Scientist: The target is the C-terminal domain of SMU_1296, an uncharacterized GST-like protein from Streptococcus mutans serotype c.

Target sequence: DWAQRTEVLNWLFWQMGAAPFVGGGFGHFFSYAPEKLEYPINRFTMETKRQLDLLNKELANKPYIAGEDYTIADIAIWSWYGRLAQDALYEGAYKFLALGTYQHLLDWTERIAQRPAVKRALEVDYKAIK

Starting antibody Fv: VH: QVQLQESGPGLVKPSETLSLTCTVSGFSLSSALGHWVRQAPGKGLEWLGVINGDGDYLYNTPFTSRLTISVDTSKNQFSLKLSSVTAADTAVYYCARVEIAALDHWGQGTLVTVSS VL: EIVLTQSPDFQSVTPKEKVTITCRASQSYGKKLHWYQQKPDQSPKLLIKHASTLESGIPSRFSGSGSGTDFTLTINSLEAEDAATYYCQQMSKLSITFGQGTKLEIK

The predicted pose of the binder on its target:
Amino acid sequence: DWAQRTEVLNWLFWQMGAAPFVGGGFGHFFSYAPEKLEYPINRFTMETKRQLDLLNKELANKPYIAGEDYTIADIAIWSWYGRLAQDALYEGAYKFLALGTYQHLLDWTERIAQRPAVKRALEVDYKAIK
Amino acid sequence: QVQLQESGPGLVKPSETLSLTCTVSGFSLSSALGHWVRQAPGKGLEWLGVINGDGDYLYNTPFTSRLTISVDTSKNQFSLKLSSVTAADTAVYYCARVEIAALDHWGQGTLVTVSS
Amino acid sequence: EIVLTQSPDFQSVTPKEKVTITCRASQSYGKKLHWYQQKPDQSPKLLIKHASTLESGIPSRFSGSGSGTDFTLTINSLEAEDAATYYCQQMSKLSITFGQGTKLEIK
């Protein structure tokens, strides 16, 4: 139905605008920049934590980001924010961002990680890296 | 309130197929996972496999050639078939739920004995 | 493939004592370790999830700690009803693994 489709599309668009601040912003200055520049790290940390808080509040009352069903919105958002919550993107970031305080996000992350198709997909990525 | 209940024959002859059904209530398999775990008498817990409401599954490696797990969401049921059974398959069989990461609700278990 | 090794296999304990059970994993998967209690002739019951988070309805005398490969379940003041077998459980990439179990009996 159109209401569900609109919700899914809204989250996809949100992720397109939000994820670059995590990857290109926070991740770059926290993990990859040749020196640790306090101002950019703090700035992108503030934005990243704002995004984490938004996701955490949205997930308080629903199992998936767009409602009761697993959708492409979950897939897109999980590839960044779920992997961040698994401490799988940037060494030390989980502790630095206090990911443990975002309980609904953590629950959503693990719910998706337990899905058979997701487990198979992660196993392929893991083997390819080795 | 979340409930899981195993049902099926308690006695199966060697070489035949063990078949069990788990009937669930209080949650949807669209948002949670159904697991099968067994426990041989006097022994520990052994995970068999998992399925979701879409019918996507994983099996524990030793059982991949003999195990079939299926789901019927219209009946709120998921089921287990284990082929070519031997006495080593005698166990209490549990169904259980994972909503997030842990097996947070378990059925009461049903003993299946493999004997002539 | 994760192997979970619990220690001890069996312990006879006195009420009111502190009891410690350990679980050692062959590979590190962070804090994704869970503890279950199984009383005789009953189904397992979830006690602790993610190494240290107490499940709703579980008495505060139970606690868990650890990360990586070494995990501990503690019962601070044992009660008679705590006589049971305890299992740790962790997820590998494609499977679920249980420890062999630790049986607690009351002296």

How does this design sit?

Colleague: The structures and binding effects described here are predictions, not measurements. Numbering is sequential along each chain; binder residues carry VH or VL, and all others are the target's.

The Fv mainly covers a charged, largely helical stretch from Asp107 to Glu123. Aspartates in CDR-H2 pair with Arg115 and Arg120, VL Lys32 pairs with Glu110, and leucines rest against Gln114, Pro116 and Lys119. This design is the current lead.

Scientist: What does threonine in place of VL Leu94 do?

Colleague: It is predicted to impair binding severely. This CDR-L3 leucine lies against Lys119 and Arg120, and the variant has no reliable pose. Small, polar threonine probably covers their hydrocarbon stems poorly.

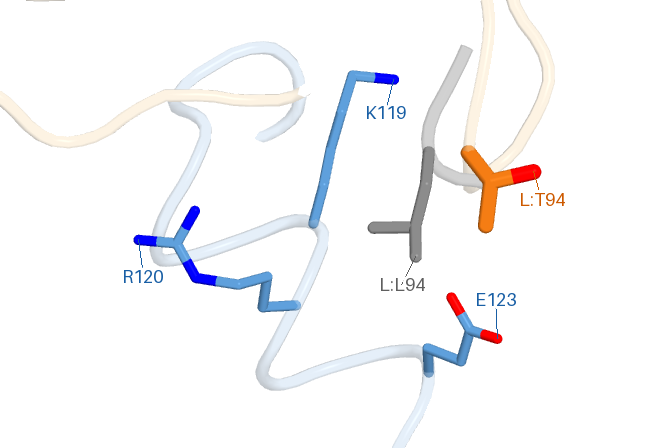
Threonine (orange) in place of VL Leu94 (gray), with target Lys119, Arg120 and Glu123 in blue. In every panel, a dashed line is a polar contact in that particular model; some don't hold up in repeat predictions, and the text doesn't count them.

Scientist: And isoleucine in place of VL Leu94?

Colleague: That is predicted to be harmful, though less so. The pose is again uncertain. Isoleucine stays hydrophobic but branches nearer the backbone, so shape seems to matter too.

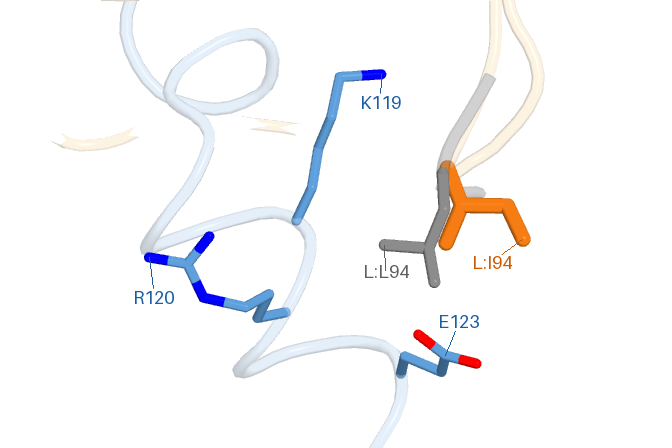
Isoleucine in place of VL Leu94, with target Lys119, Arg120 and Glu123.

Scientist: What about valine in place of VH Leu33, with glutamate in place of VH Leu58?

Colleague: Together they are predicted to be very harmful. VH Leu33 in CDR-H1 meets Gln114, while VH Leu58 in CDR-H2 covers Pro116 and Lys119. The variant cannot be placed confidently, and lost packing at either position could contribute.

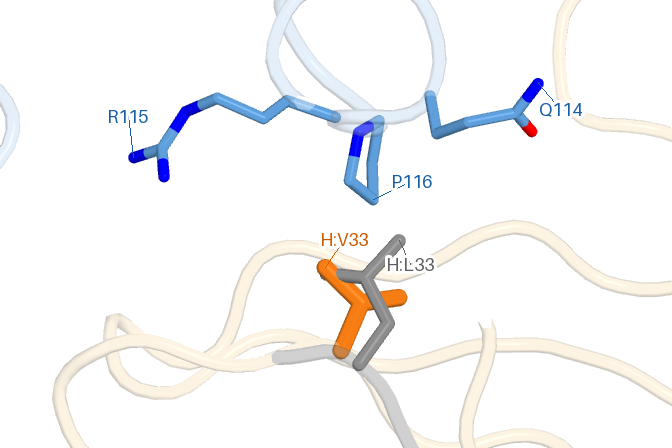
Valine in place of VH Leu33, overlaid on the earlier pose with target Gln114, Arg115 and Pro116.

Scientist: Phenylalanine in place of VH Tyr57?

Colleague: The edit is predicted to be harmless, with no clear gain, and is not kept. Both residues hydrogen-bond to Arg120 through their backbone, which likely makes the hydroxyl dispensable.

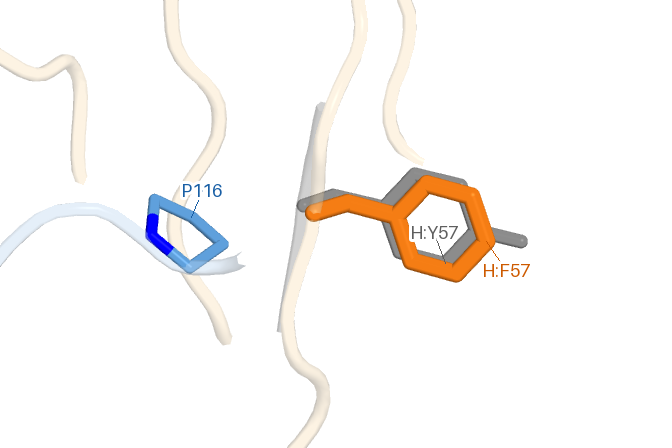
Phenylalanine in place of VH Tyr57, with target Pro116.

Scientist: How about tyrosine in place of VH Asp56, plus tryptophan in place of VH Val98?

Colleague: This pair is predicted to impair binding greatly. The aspartate touches Pro116 and Ala117, hydrogen-bonds to the Ala117 backbone and forms a salt bridge with Arg120; the CDR-H3 valine has no steady target contact. No dependable pose emerges, perhaps through lost charge or added bulk.

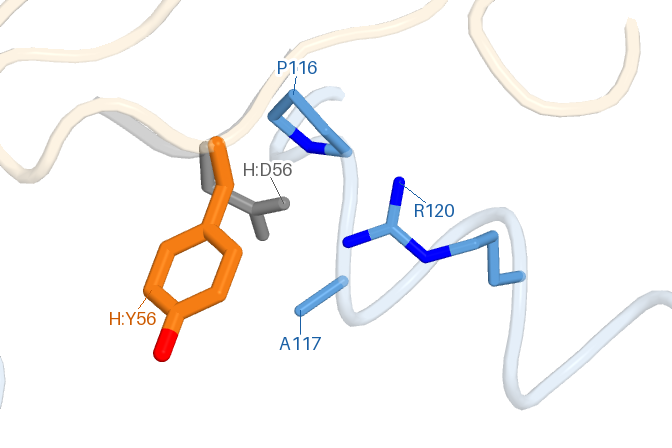
Tyrosine in place of VH Asp56, overlaid on the earlier pose with target Pro116, Ala117 and Arg120.

Scientist: Glutamate in place of VH Ile100?

Colleague: It is predicted to be very harmful. This CDR-H3 isoleucine sits against Asp107 and Glu110, which would plausibly repel another acid. The variant's own contacts are uncertain.

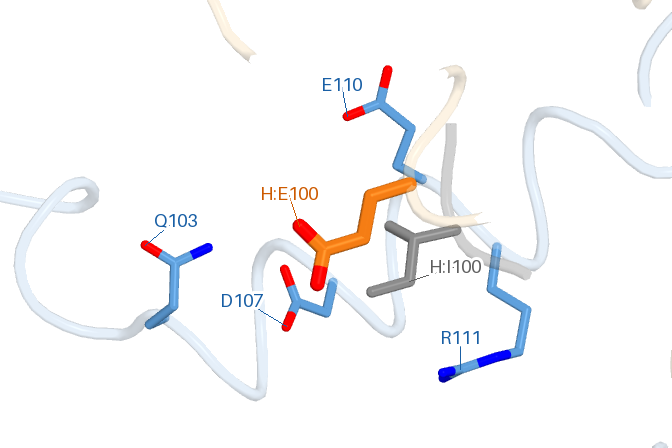
Glutamate in place of VH Ile100, overlaid on the earlier pose with target Asp107, Glu110 and Arg111.

Scientist: What does valine in place of VH Leu33 do alone?

Colleague: Alone, it is predicted to impair binding. The pose is unresolved, but valine may be too short to reach Gln114. The earlier pair fares worse, suggesting that glutamate in place of VH Leu58 adds its own cost.

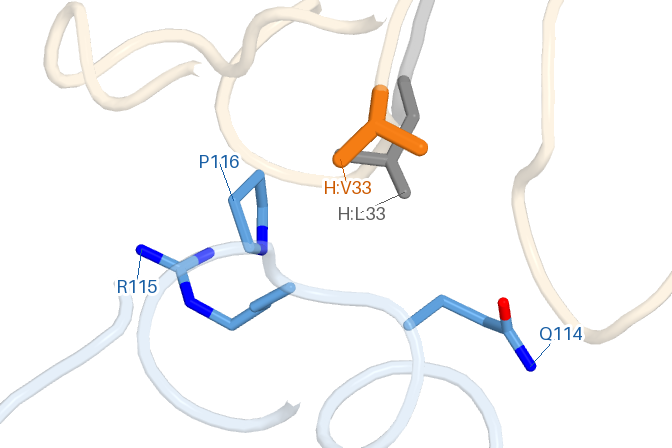
Valine in place of VH Leu33, with target Gln114, Arg115 and Pro116.

Scientist: Serine in place of VH Asp56?

Colleague: That is predicted to impair binding sharply, leaving no trustworthy pose. Serine can hydrogen-bond, but it lacks the charge to pair with Arg120, a likely part of the loss.

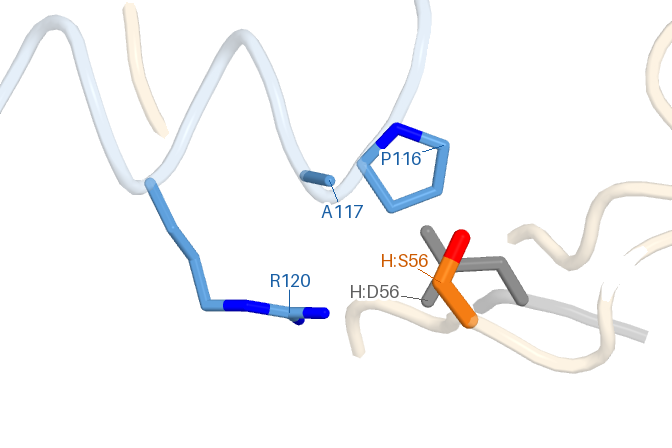
Serine in place of VH Asp56, with target Pro116, Ala117 and Arg120.

Scientist: Glutamate in place of VL Ile96?

Colleague: It is predicted to improve binding greatly. The CDR-L3 isoleucine has no lasting target contact, whereas glutamate forms a salt bridge with Lys119, probably the source of the gain. The backbones of VL Met91 and VL Lys93 also gain hydrogen bonds to Gln114 and Lys119, respectively. Meanwhile VL His50 leaves Glu110, and VH Asp56 stops packing against Ala117. This variant becomes the current lead.

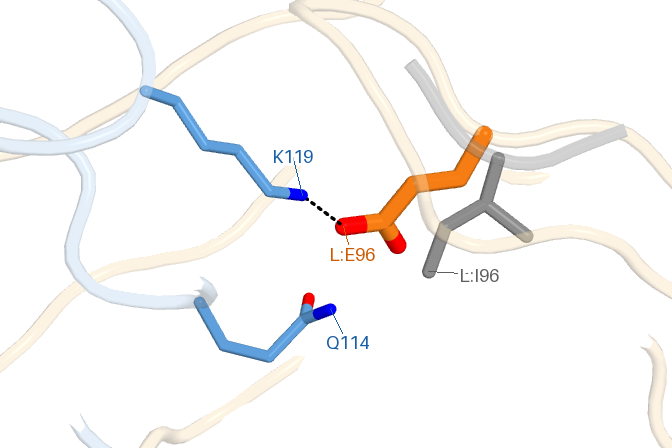
Glutamate in place of VL Ile96, with target Gln114 and Lys119.

Scientist: What about threonine in place of VH Leu33, with tyrosine in place of VH Ile100?

Colleague: The combination is predicted to be very harmful. It replaces the aliphatic side chains against Gln114 and Asp107, and no convincing pose remains. Threonine may be too small or tyrosine too large; this trial cannot separate them.

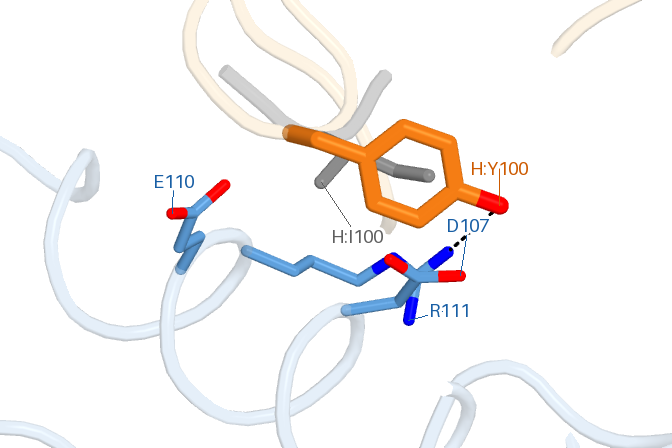
Tyrosine in place of VH Ile100, with target Asp107, Glu110 and Arg111.

Scientist: Methionine in place of VH Asp54, and arginine in place of VH Tyr57?

Colleague: These are predicted to impair binding. The Fv sits differently: methionine meets Thr45 and Lys49, the aspartate's salt bridge to Arg115 is gone, and arginine loses the backbone bond to Arg120 without finding a steady partner. A less negative CDR-H2 may suit the original site poorly.

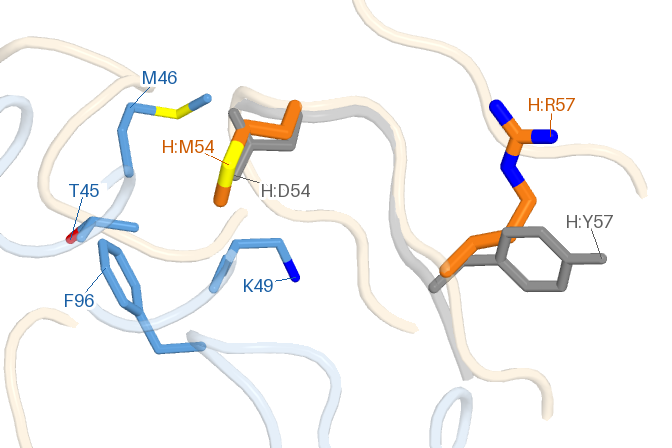
Methionine and arginine in place of VH Asp54 and VH Tyr57, with the old binder overlaid on the new pose by target Thr45 and Lys49.

Scientist: Alanine in place of VH Asp56, with phenylalanine in place of VH Tyr57?

Colleague: The pair is predicted to be harmful. Alanine only grazes Pro116 and Ala117, losing the aspartate's hydrogen bond and salt bridge, while phenylalanine keeps the backbone bond to Arg120. VH Leu58 gains contact with Arg120 and VL His50 with Glu110, but the VL Met91 and VL Lys93 backbone bonds go. Alanine is the likelier cause, since phenylalanine alone appears neutral in the starting design.

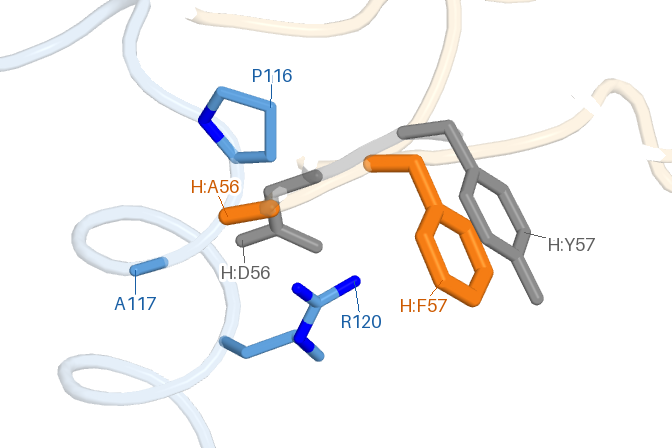
Alanine and phenylalanine in place of VH Asp56 and VH Tyr57, with target Pro116, Ala117 and Arg120.

Scientist: Aspartate in place of VH Asn52, plus tryptophan in place of VH Asp56?

Colleague: Together they are predicted to impair binding severely. The CDR-H2 asparagine only brushes Arg115 and Pro116, and the new contacts are unclear. Trading Arg120's acidic partner for a bulky ring may be responsible, though neither edit is isolated here.

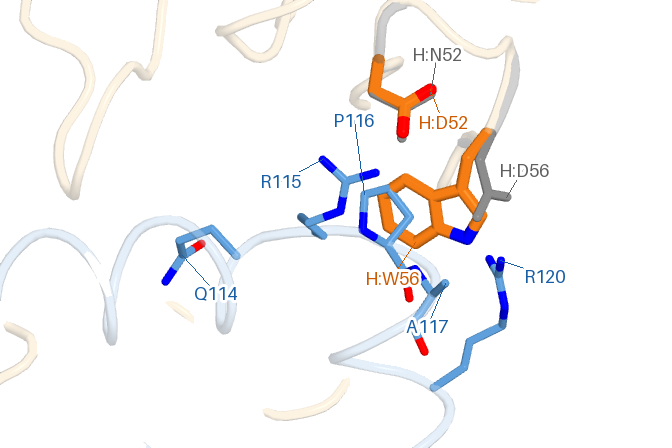
Aspartate and tryptophan in place of VH Asn52 and VH Asp56, overlaid on the earlier pose with target Arg115, Pro116 and Arg120.

Scientist: Isoleucine in place of VH Asp56?

Colleague: It is predicted to be very harmful, with no settled pose. A hydrocarbon side chain can neither pair with Arg120 nor hydrogen-bond to Ala117, which probably explains much of the cost.

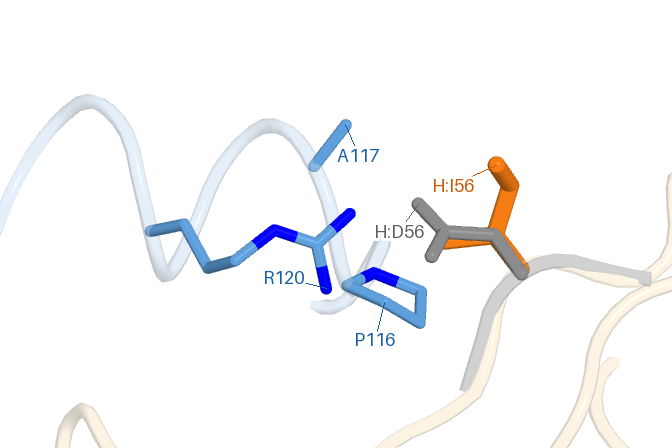
Isoleucine in place of VH Asp56, overlaid on the earlier pose with target Pro116, Ala117 and Arg120.

Scientist: Phenylalanine in place of VH Glu99, with glutamate in place of VL Leu94?

Colleague: These edits are predicted to impair binding greatly. In the current lead, the VH Glu99 backbone in CDR-H3 bonds to Arg111, and VL Leu94 touches Lys119, Arg120 and Glu123. The variant's placement is doubtful. Lost leucine packing would fit the earlier trials, but phenylalanine's share is unknown.

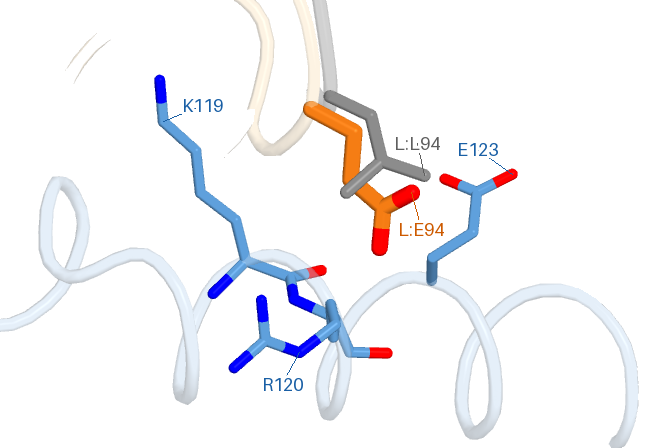
Glutamate in place of VL Leu94, overlaid on the earlier pose with target Lys119, Arg120 and Glu123.

Scientist: What does aspartate in place of VH Asn52 do alone?

Colleague: It is predicted to be helpful, and joins the current lead. A glancing contact becomes packing against Arg115 and Pro116, with a salt bridge to Arg115. VH Ser30 gains a hydrogen bond to Asp69, and VL His50 returns to Glu110. The added charge seems to outweigh losing the VH Asp56 bond to Ala117 and the VL Met91 and VL Lys93 backbone bonds. This also points to tryptophan as the problem in the earlier pair.

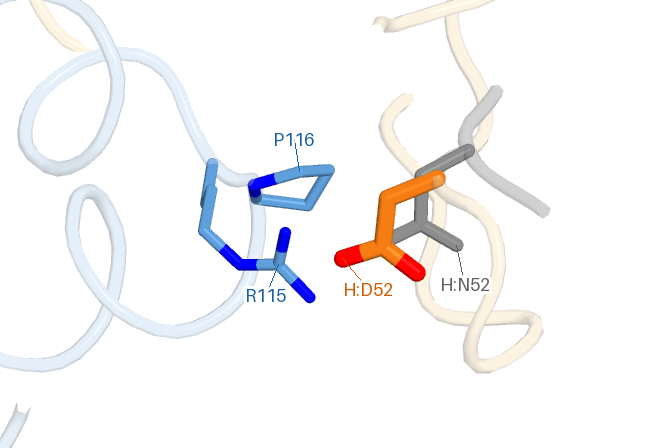
Aspartate in place of VH Asn52, with target Arg115 and Pro116.

Scientist: Tyrosine in place of VH Glu99, with asparagine in place of VL Met91?

Colleague: The pair is predicted to improve binding, and both are kept. Tyrosine retains the backbone bond to Arg111 and adds packing against Pro63 and Arg111. Where methionine rests against Gln114 and Lys119, asparagine hydrogen-bonds to Gln114 and, through its backbone, to Lys119. The VL Lys93 backbone and VL Glu96 also engage Lys119, while VL His50 releases Glu110. The ring's broad surface, the amide's polarity or both could account for the gain.

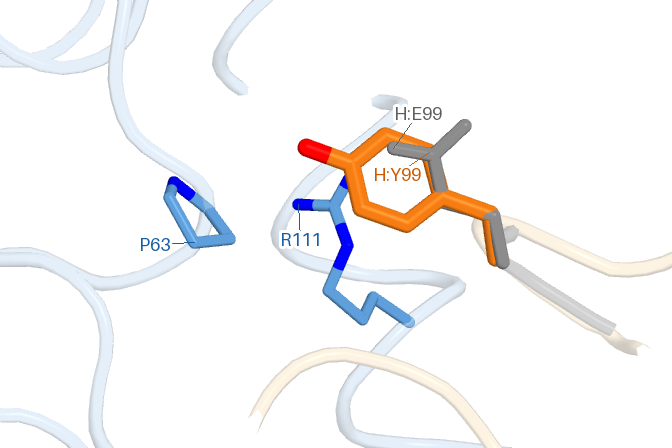
Tyrosine in place of VH Glu99, with target Pro63 and Arg111.

Scientist: Which design ranks highest overall?

Colleague: The one carrying VH Asp52, VH Tyr99, VL Asn91 and VL Glu96. It is predicted to bind far better than the start, with a confidently modelled interface.

Its sequence: VH: QVQLQESGPGLVKPSETLSLTCTVSGFSLSSALGHWVRQAPGKGLEWLGVIDGDGDYLYNTPFTSRLTISVDTSKNQFSLKLSSVTAADTAVYYCARVYIAALDHWGQGTLVTVSS VL: EIVLTQSPDFQSVTPKEKVTITCRASQSYGKKLHWYQQKPDQSPKLLIKHASTLESGIPSRFSGSGSGTDFTLTINSLEAEDAATYYCQQNSKLSETFGQGTKLEIK

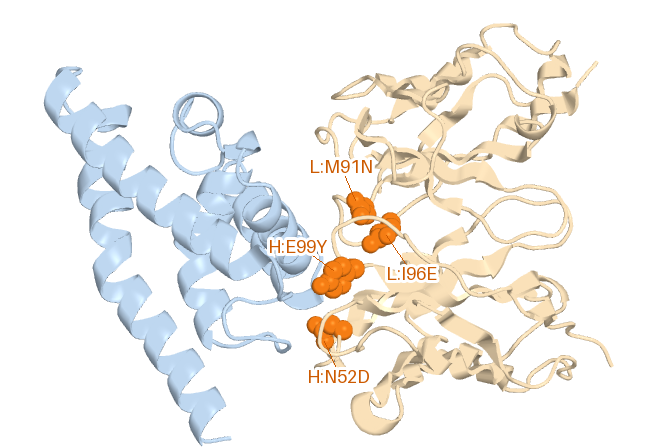
The final complex, with the target pale blue, the binder pale orange and side chains differing from the start as orange spheres.

Scientist: So what does this target want from a binder?

Colleague: The predictions favor acids facing its basic residues: VH Asp52 and VH Asp54 at Arg115, VH Asp56 at Arg120, and VL Glu96 at Lys119. Around them, they favor aliphatic packing from VH Leu33, VH Ile100, VL Leu94 and probably VH Leu58. Aromatic VH Tyr99 and polar VL Asn91 are favored as a pair, while VH Tyr57 bonds through its backbone and tolerates phenylalanine.

They argue against shortening or reshaping those leucines, replacing VH Asp56 with an uncharged residue, or placing an acid beside the target's Asp107 and Glu110.